# Fitting a minibinder to mycothiol acetyltransferase

This site on mycothiol acetyltransferase poses a mixed chemical problem. Its short helices and loops present glycines, alanines and exposed backbone, along with leucines, a tryptophan and several charged side chains. A binder has to cover the nonpolar parts while giving the polar groups something in return for the water they lose.

The target sequence: MPESFAIRPATRSDGAFLADMVVEAANWRPGSARPRHEVLGSPEHSRYLAGWMRPGDAGFVATSPTGEPIGAAWYRMFPRSDPGFGYLATGVPELIIGVRPIWRAHGVGRALLQRLAAHAASAGYQRLSLSVERGNFAATLYRSEGFAVTQPTSGRDIMVKRLR

The starting design, a 77-residue minibinder: PPPPGGRLTSEEAERYARQLLRELRANPNAINEAARAFLAPFSAIQQDQILRAALVVLADEGDMDLFADVAKFRENL

Structure prediction before any mutation:
């Protein structure tokens, strides 16, 4: 039997797990072991978590057959004055995604992205953005799900998916 | 009194972080003032250690509202 997982909407009570996923995403490079306090203490990472779940936030959590959280994808709106890494413009939500390492290559990331994009479209958004560090193989997944590079920056690419 | 100028151990930083959080929770309408008063006797290095430890404690607890307040305070420090 192929391994299965389920997806549910994220809730206000998922904040601790989303923090785990921010740390996981920050440590994408093979051999990377950035400490939790370094990642969560960094303003550029903590802004994806701060005040979860504020108006306009939305997300999904993937769960194992036993109900354990194994991945998450969510979006939020950032103001121009306090942008995320993948800030494109006012009114464009930016996503972040993380999957526990033992669940990689099981389709979890793809399923989360598809569900989040569908939710953003149903909410009336026209575009969804993300940031990916140069060299991160996840860019292959994002490209296959309809994201395209629109703004290269120093060390990162901003990728955008059109939802309509 | 906190040790002069030097780095705290991880255990010390966490202990001070939990004390800080008690003060902030006791003063919900004056977070910045309470944080500043608590941190005043610590060096800049020690303040940063305590604040980073506090963010980890808050994230582990899922208290993302106070997490936001502490993160903002640290960013403006």
């Amino acid at each position: 039997m192929p391994e299965s997982f389920a997806i549910r909407p994220a809730t206000r009570s998922d904040g601790a797990f989303l923090a785990d996923m921010v740390v996981e995403a920050a440590n994408w490079r093979p051999g990377s072991a950035r400490p939790r306090h370094e990642v969560l203490g960094s303003p550029e990472h903590s802004r994806y978590l701060a005040g979860w779940m504020r108006p306009g936030d939305a997300g999904f959590v993937a769960t194992s057959p036993t109900g354990e959280p194994i991945g998450a994808a969510w979006y939020r709106m950032f103001p121009r004055s306090d942008p995320g890494f993948g800030y494109l413009a006012t009114g464009v939500p930016e996503l972040i995604i993380g999957v526990r390492p033992i669940w990689r290559a099981h389709g979890v990331g793809r399923a989360l992205l598809q569900r989040l994009a569908a939710h953003a479209a149903s909410a009336g958004y026209q575009r969804l953005s993300l940031s990916v560090e140069r060299g991160n193989f996840a860019a292959t997944l994002y490209r296959s799900e309809g994201f395209a590079v629109t703004q290269p920056t120093s060390g990162r690419d901003i990728m955008v998916k059109r939802l309509r | 009194p906190p040790p002069p100028g030097g780095r705290l151990t991880s255990e010390e930083a966490e202990r001070y972080a939990r004390q800080l959080l008690r003060e902030l929770r006791a003063n919900p309408n004056a977070i910045n003032e309470a944080a500043r008063a608590f941190l005043a006797p610590f060096s800049a290095i020690q303040q940063d250690q305590i604040l980073r430890a506090a963010l980890v404690v808050l994230a582990d607890e899922g208290d993302m509202d106070l997490f936001a307040d502490v993160a903002k305070f640290r960013e403006n420090l």

The binder met the target through its third and fourth helices. A script chose the replacements, and each candidate was compared with the parent, meaning the best design up to that point. All structures and binding effects here are model predictions, and experiments might show something different.

## D65S

In the binder's fourth helix, D65 formed a salt bridge with the target's R12. D65S was predicted to impair binding, so the starting design remained the parent.

S65 made no lasting contact with the target. Serine is shorter than aspartate and uncharged, and losing the charge pairing was the likely cost.

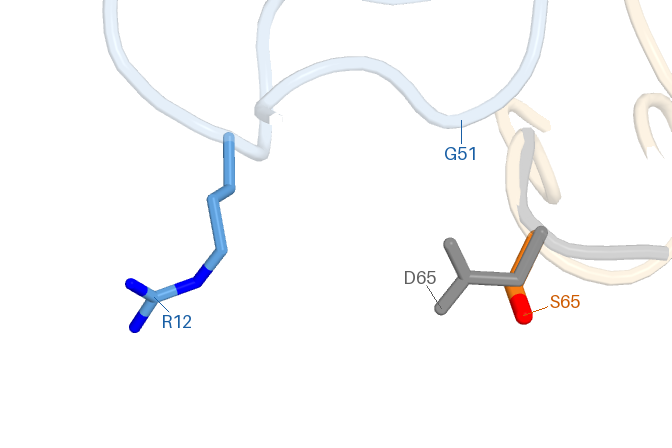
D65S near the target's R12 and G51, with the old side chain gray, the new one orange and target residues blue. Dashes in these pictures mark polar contacts in a single prediction; only those that persist from model to model count as bonds in the text.

## L55I/A68F

The binder's L55, in the third helix, only grazed the target's L40 and G41, while A68, in the fourth, rested against the target's A50. Set against the parent, L55I/A68F was predicted to bind far worse and was dropped.

The model could not place this candidate reliably, so there were no new contacts to read. A phenyl ring may have been too large for the space beside A50, but isoleucine's branching near the backbone could also have disturbed the third helix.

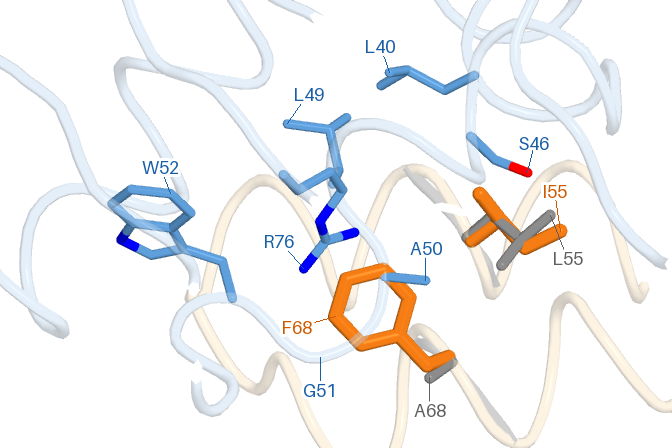
L55I/A68F laid onto the parent's pose, with target residues including L40, L49 and A50.

## G62E

G62 sat in the loop between the binder's third and fourth helices, just brushing the target's A16. In this model, G62E appeared to leave the binder much worse at binding, and it was discarded.

No dependable bound arrangement emerged. Glycine can adopt backbone angles that other residues find costly, so glutamate may have strained the turn. It may also have crowded a charge against the target.

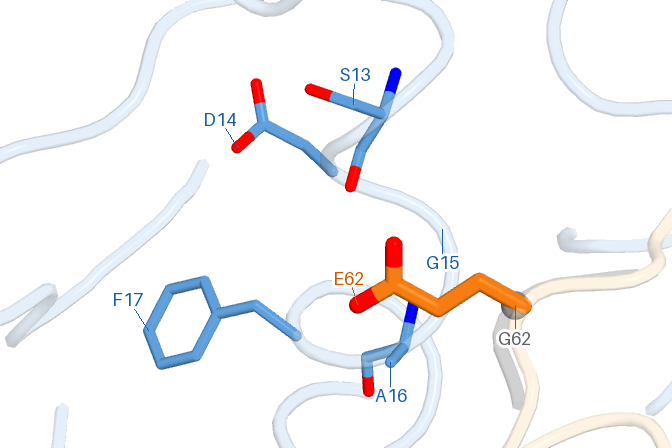
G62E laid onto the parent's pose, beside the target's stretch from S13 to F17.

## A68G

A68G removed the binder methyl group that lay against the target's A50. With this replacement, the binder was expected to bind more strongly, and the candidate became the parent.

G68 hardly reached A50, and the binder's F67 also stopped packing against that residue. Further along the helix, however, the binder's E75 gained a salt bridge with the target's R47. Glycine usually destabilizes a helix, but here the extra room may have let the helix settle differently and bring those charges together.

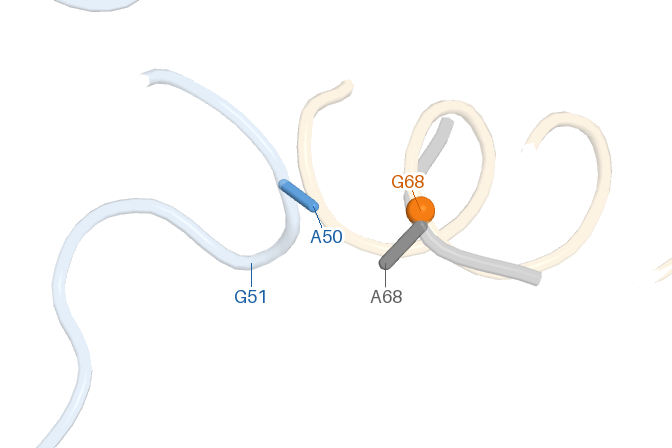
A68G opposite the target's A50 and G51.

## I31V

I31, in the binder's second helix, had no regular contact with the target. Carrying I31V, the binder was predicted to bind about as before, and the parent stayed.

V31 made no contact either. Valine is isoleucine less one carbon, a modest change that seemed to go unnoticed at the interface.

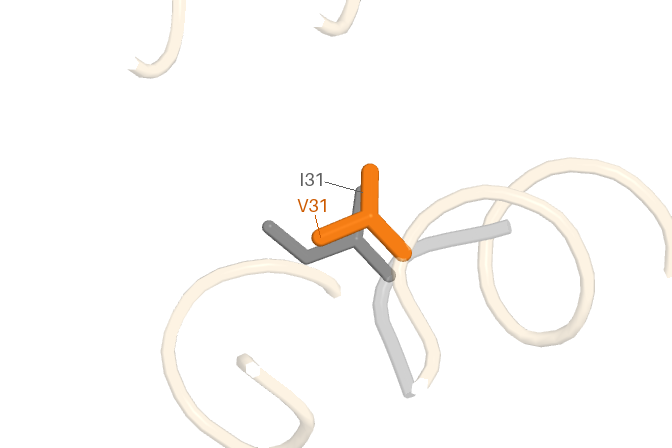
I31V, with no target residue close enough to draw.

## I31V/R74K

This candidate paired the same second-helix replacement with one in the fourth helix, where the binder's R74 lay against the target's G41 and hydrogen-bonded to its backbone. I31V/R74K was predicted to improve binding, and both replacements were carried forward in the new parent.

K74 kept the hydrogen bond but gave up the packing on G41. The binder's R52 now packed there, and it traded its earlier hydrogen bond with the target's H37 for bonds to the backbone of H37 and E38.

Since I31V alone had changed little, R74K was the likelier source of the gain. Lysine's smaller tip may have left room for R52 to reach the backbone carbonyls, which make good partners for a positive side chain.

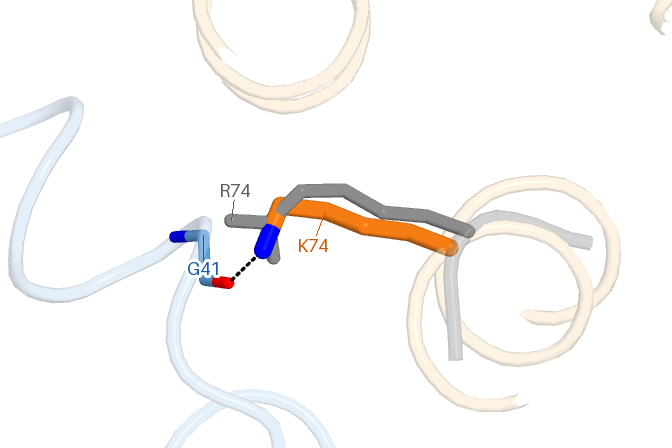
R74K beside the target's G41.

## A17G

A17 belonged to the binder's first helix and did not engage the target. The comparison put A17G about level with the parent in predicted binding, so it was not adopted.

G17 was also out of contact. Any loss of helix stability did not show in the outcome.

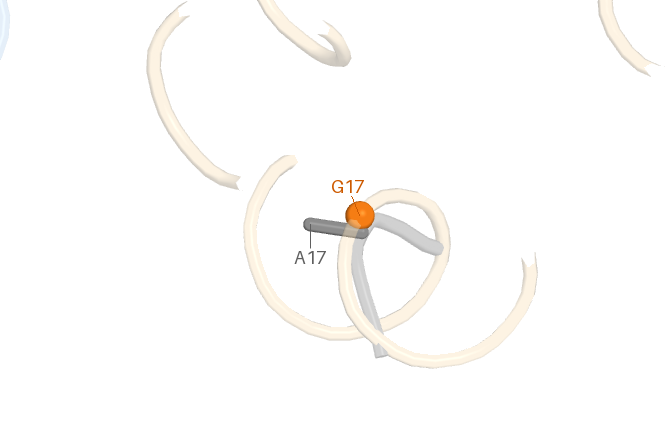
A17G, with no target residue near enough to show.

## Q19E

Q19, also in the binder's first helix, had no steady partner on the target. In this model, Q19E appeared to leave binding essentially unchanged, and the parent was retained.

E19 found no partner either. The added negative charge was presumably too far from the site to matter.

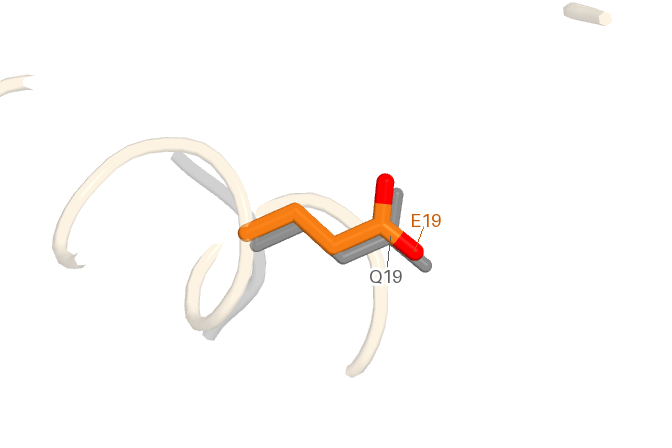
Q19E, with no target residue within drawing range.

## F67M

From the binder's fourth helix, F67 packed against the target's S46 and L49. With F67M, the binder was expected to bind much less strongly, and the candidate was set aside.

The model no longer settled on a convincing complex. Methionine is hydrophobic too, but it is narrow and flexible where phenylalanine is broad and rigid. This patch seemed to need the ring's shape as well as its nonpolar character.

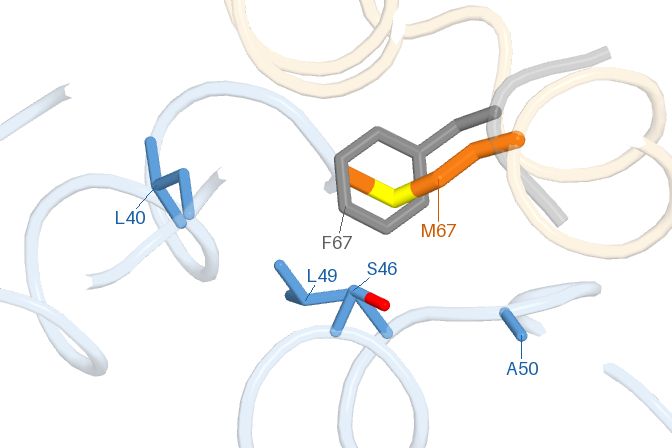
F67M among the target's L40, S46, L49 and A50.

## A59E/M64Q

The binder's A59, in the third helix, lightly touched the target's A16, A19, R36 and L40. M64, in the fourth, packed against the target's G15, L49, G51 and W52, and its backbone hydrogen-bonded to that of G51. Carrying A59E/M64Q, the binder was predicted to bind far less readily, and the parent stood.

Its position on the target became uncertain. Both replacements put polar groups into largely nonpolar surroundings, and glutamate also added bulk. Either could have been responsible.

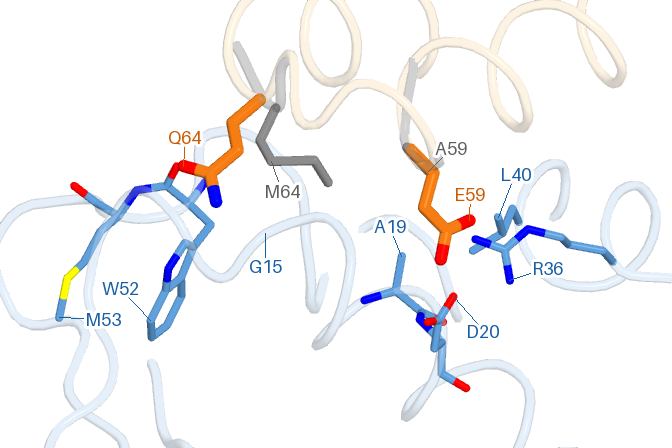
A59E/M64Q laid onto the parent's pose, with target residues including G15, A19, R36, L40 and W52.

## V56M

V56, in the binder's third helix, sat against the target's R36 and H37. V56M was predicted to impair binding severely and was not kept.

M56 still packed on both residues, and the binder's L55 even gained packing against the target's G41. These contacts did not explain the loss. One possibility is that compact valine fitted the space with less strain than a long, flexible chain.

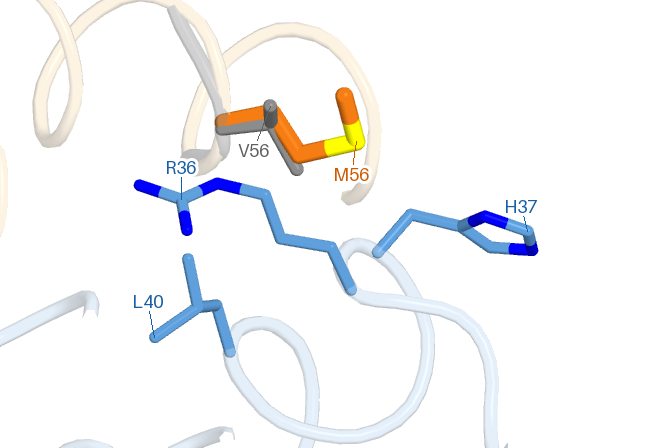
V56M beside the target's R36, H37 and L40.

## M64Q/K74R

Here the binder's M64, nestled among the target's G15, L49, G51 and W52, became glutamine. K74, which hydrogen-bonded to the backbone of the target's G41, returned to arginine. Relative to the parent, M64Q/K74R was computed to bind far worse, and it went no further.

No trustworthy placement was found. Earlier designs had docked with R74, so suspicion fell mainly on M64Q, whose amide would be costly to bury. That replacement was never tested alone, however.

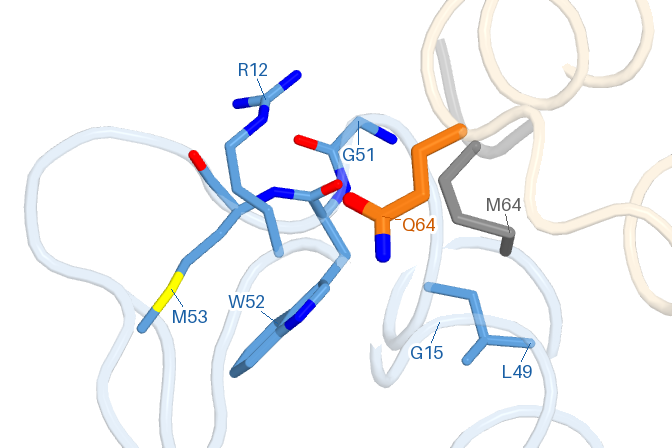
M64Q laid onto the parent's pose, with target residues including G15, L49, G51 and W52.

## R7P

R7 lay in the loop near the binder's N-terminus, with no sustained target contact. In this model, R7P appeared to make binding neither better nor worse, leaving the parent in place.

P7 stayed off the interface too. Proline restricts the backbone, but a loop outside the site could apparently accommodate it.

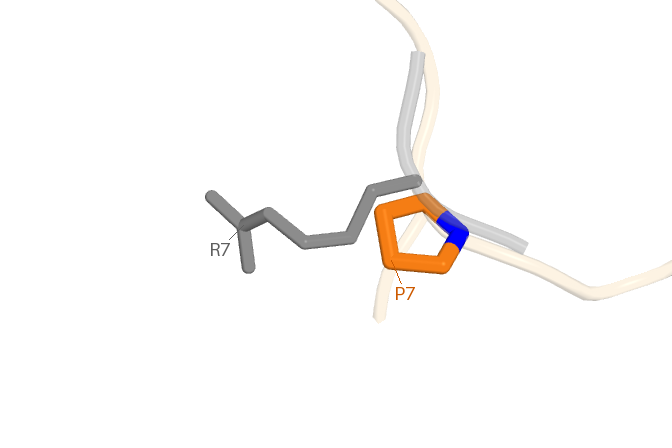
R7P, with no target residue close enough to include.

## E12Q

The binder's E12, in the first helix, made no consistent contact with the target. With E12Q, the binder was expected to bind about as strongly, so the parent was unchanged.

Q12 gained no contacts. As with Q19E, altering a charge on this helix seemed to matter little.

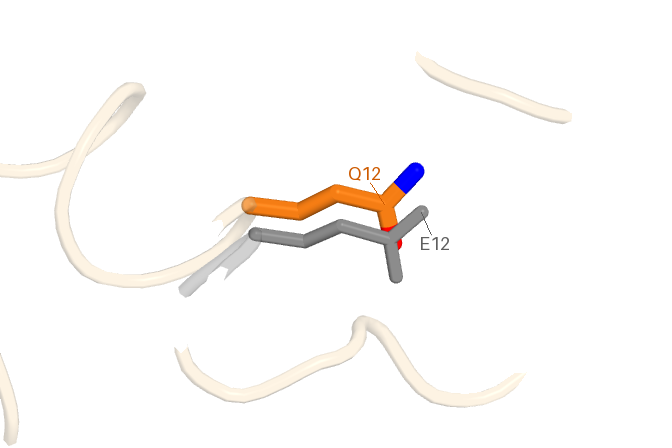
E12Q, with no target residue near enough to draw.

## R7P/A30R

Both R7 and A30 occupied binder loops, and neither held on to the target. Carrying R7P/A30R, the binder was predicted to bind much as before, and the pair was not taken forward.

Neither new side chain engaged the target. The binder's R52 lost its hydrogen bond to the backbone of the target's E38, which suggested that this particular bond was dispensable.

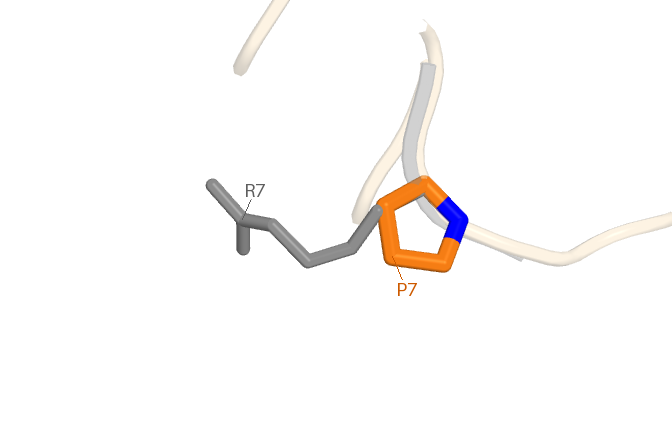
R7P, with no target residue in range of the close-up.

## M64Y/G68W

These replacements sat a turn apart in the binder's fourth helix. M64 filled the space by the target's G15, L49, G51 and W52, while G68 skimmed the target's A50 and G51. M64Y/G68W was predicted to impair binding greatly, and the parent was kept.

The model gave no reliable complex. Two large aromatic side chains may have held the helix away from the target's loop. Crowding at position 68 would fit the results with glycine and phenylalanine, although neither bulky residue there was tested alone.

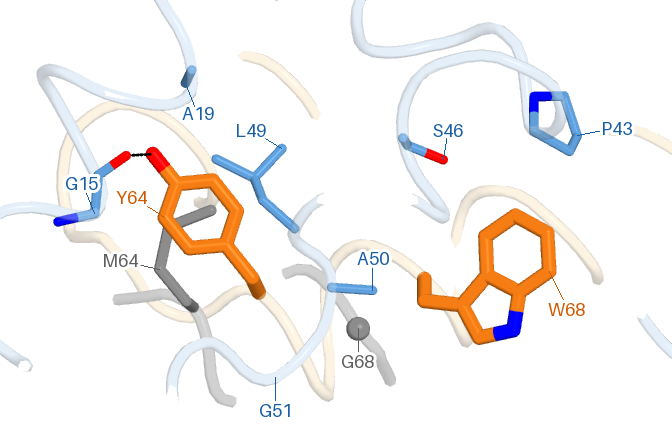
M64Y/G68W laid onto the parent's pose, with target residues including G15, L49, A50 and G51.

## A30R/I45Q

The binder's A30, in a loop, and I45, in the third helix, both lacked steady target contacts. Against the parent, A30R/I45Q came out roughly equivalent in predicted binding and was not adopted.

R30 and Q45 remained out of contact, which likely explained why their added polarity had little effect.

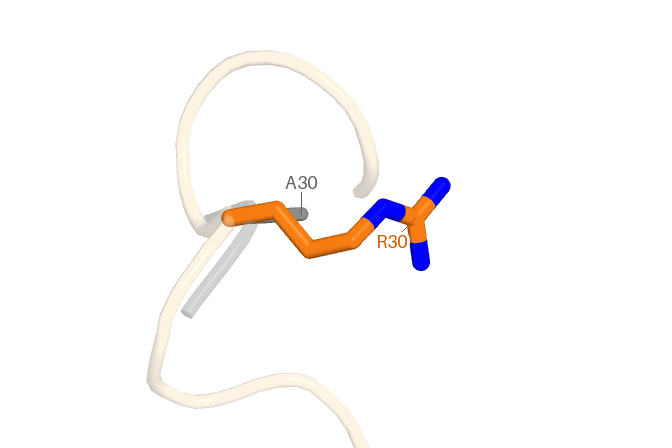
A30R, with no target residue close enough to appear.

## The resulting design

The best design overall carried I31V/A68G/R74K. It was predicted to bind far better than the starting design, and the model was confident in its interface.

Its sequence: PPPPGGRLTSEEAERYARQLLRELRANPNAVNEAARAFLAPFSAIQQDQILRAALVVLADEGDMDLFGDVAKFKENL

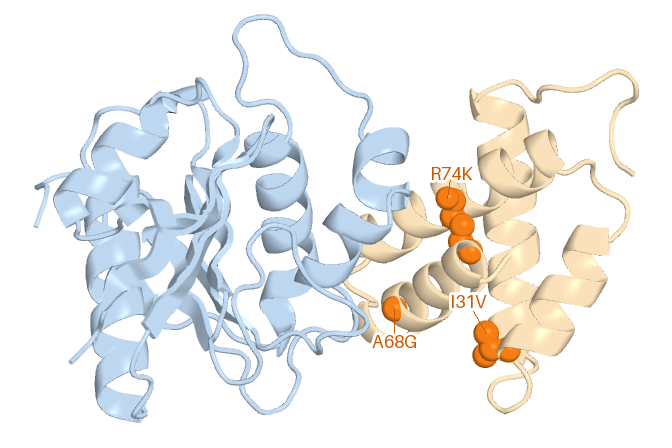
The whole final complex, with the target pale blue, the binder pale orange and side chains that differ from the start as orange spheres.

## What this target wants from a binder

The predictions favored a closely fitted nonpolar center. On the binder, that meant methionine at 64 against the target's G15, L49, G51 and W52, phenylalanine at 67 against S46 and L49, and compact valine at 56 against R36 and H37. Glycine was preferred at binder positions 62 and 68, apparently to allow a turn and a close approach.

Around that center, the favored design paired the binder's D65, D60 and E75 with the target's R12, R36 and R47, respectively, though only the first pairing was tested directly. It also offered hydrogen-bond donors to the target's backbone, with R52 reaching H37 and E38, and K74 reaching G41. Lysine appeared to suit position 74 better than arginine.

The predictions argued against removing the charge at 65, replacing the glycine at 62 with glutamate, or treating methionine as a substitute for V56 or F67. Less directly, because the replacements came in pairs, they discouraged bulk at 68 and polar or aromatic residues at 64. Changes away from the interface made little predicted difference on their own.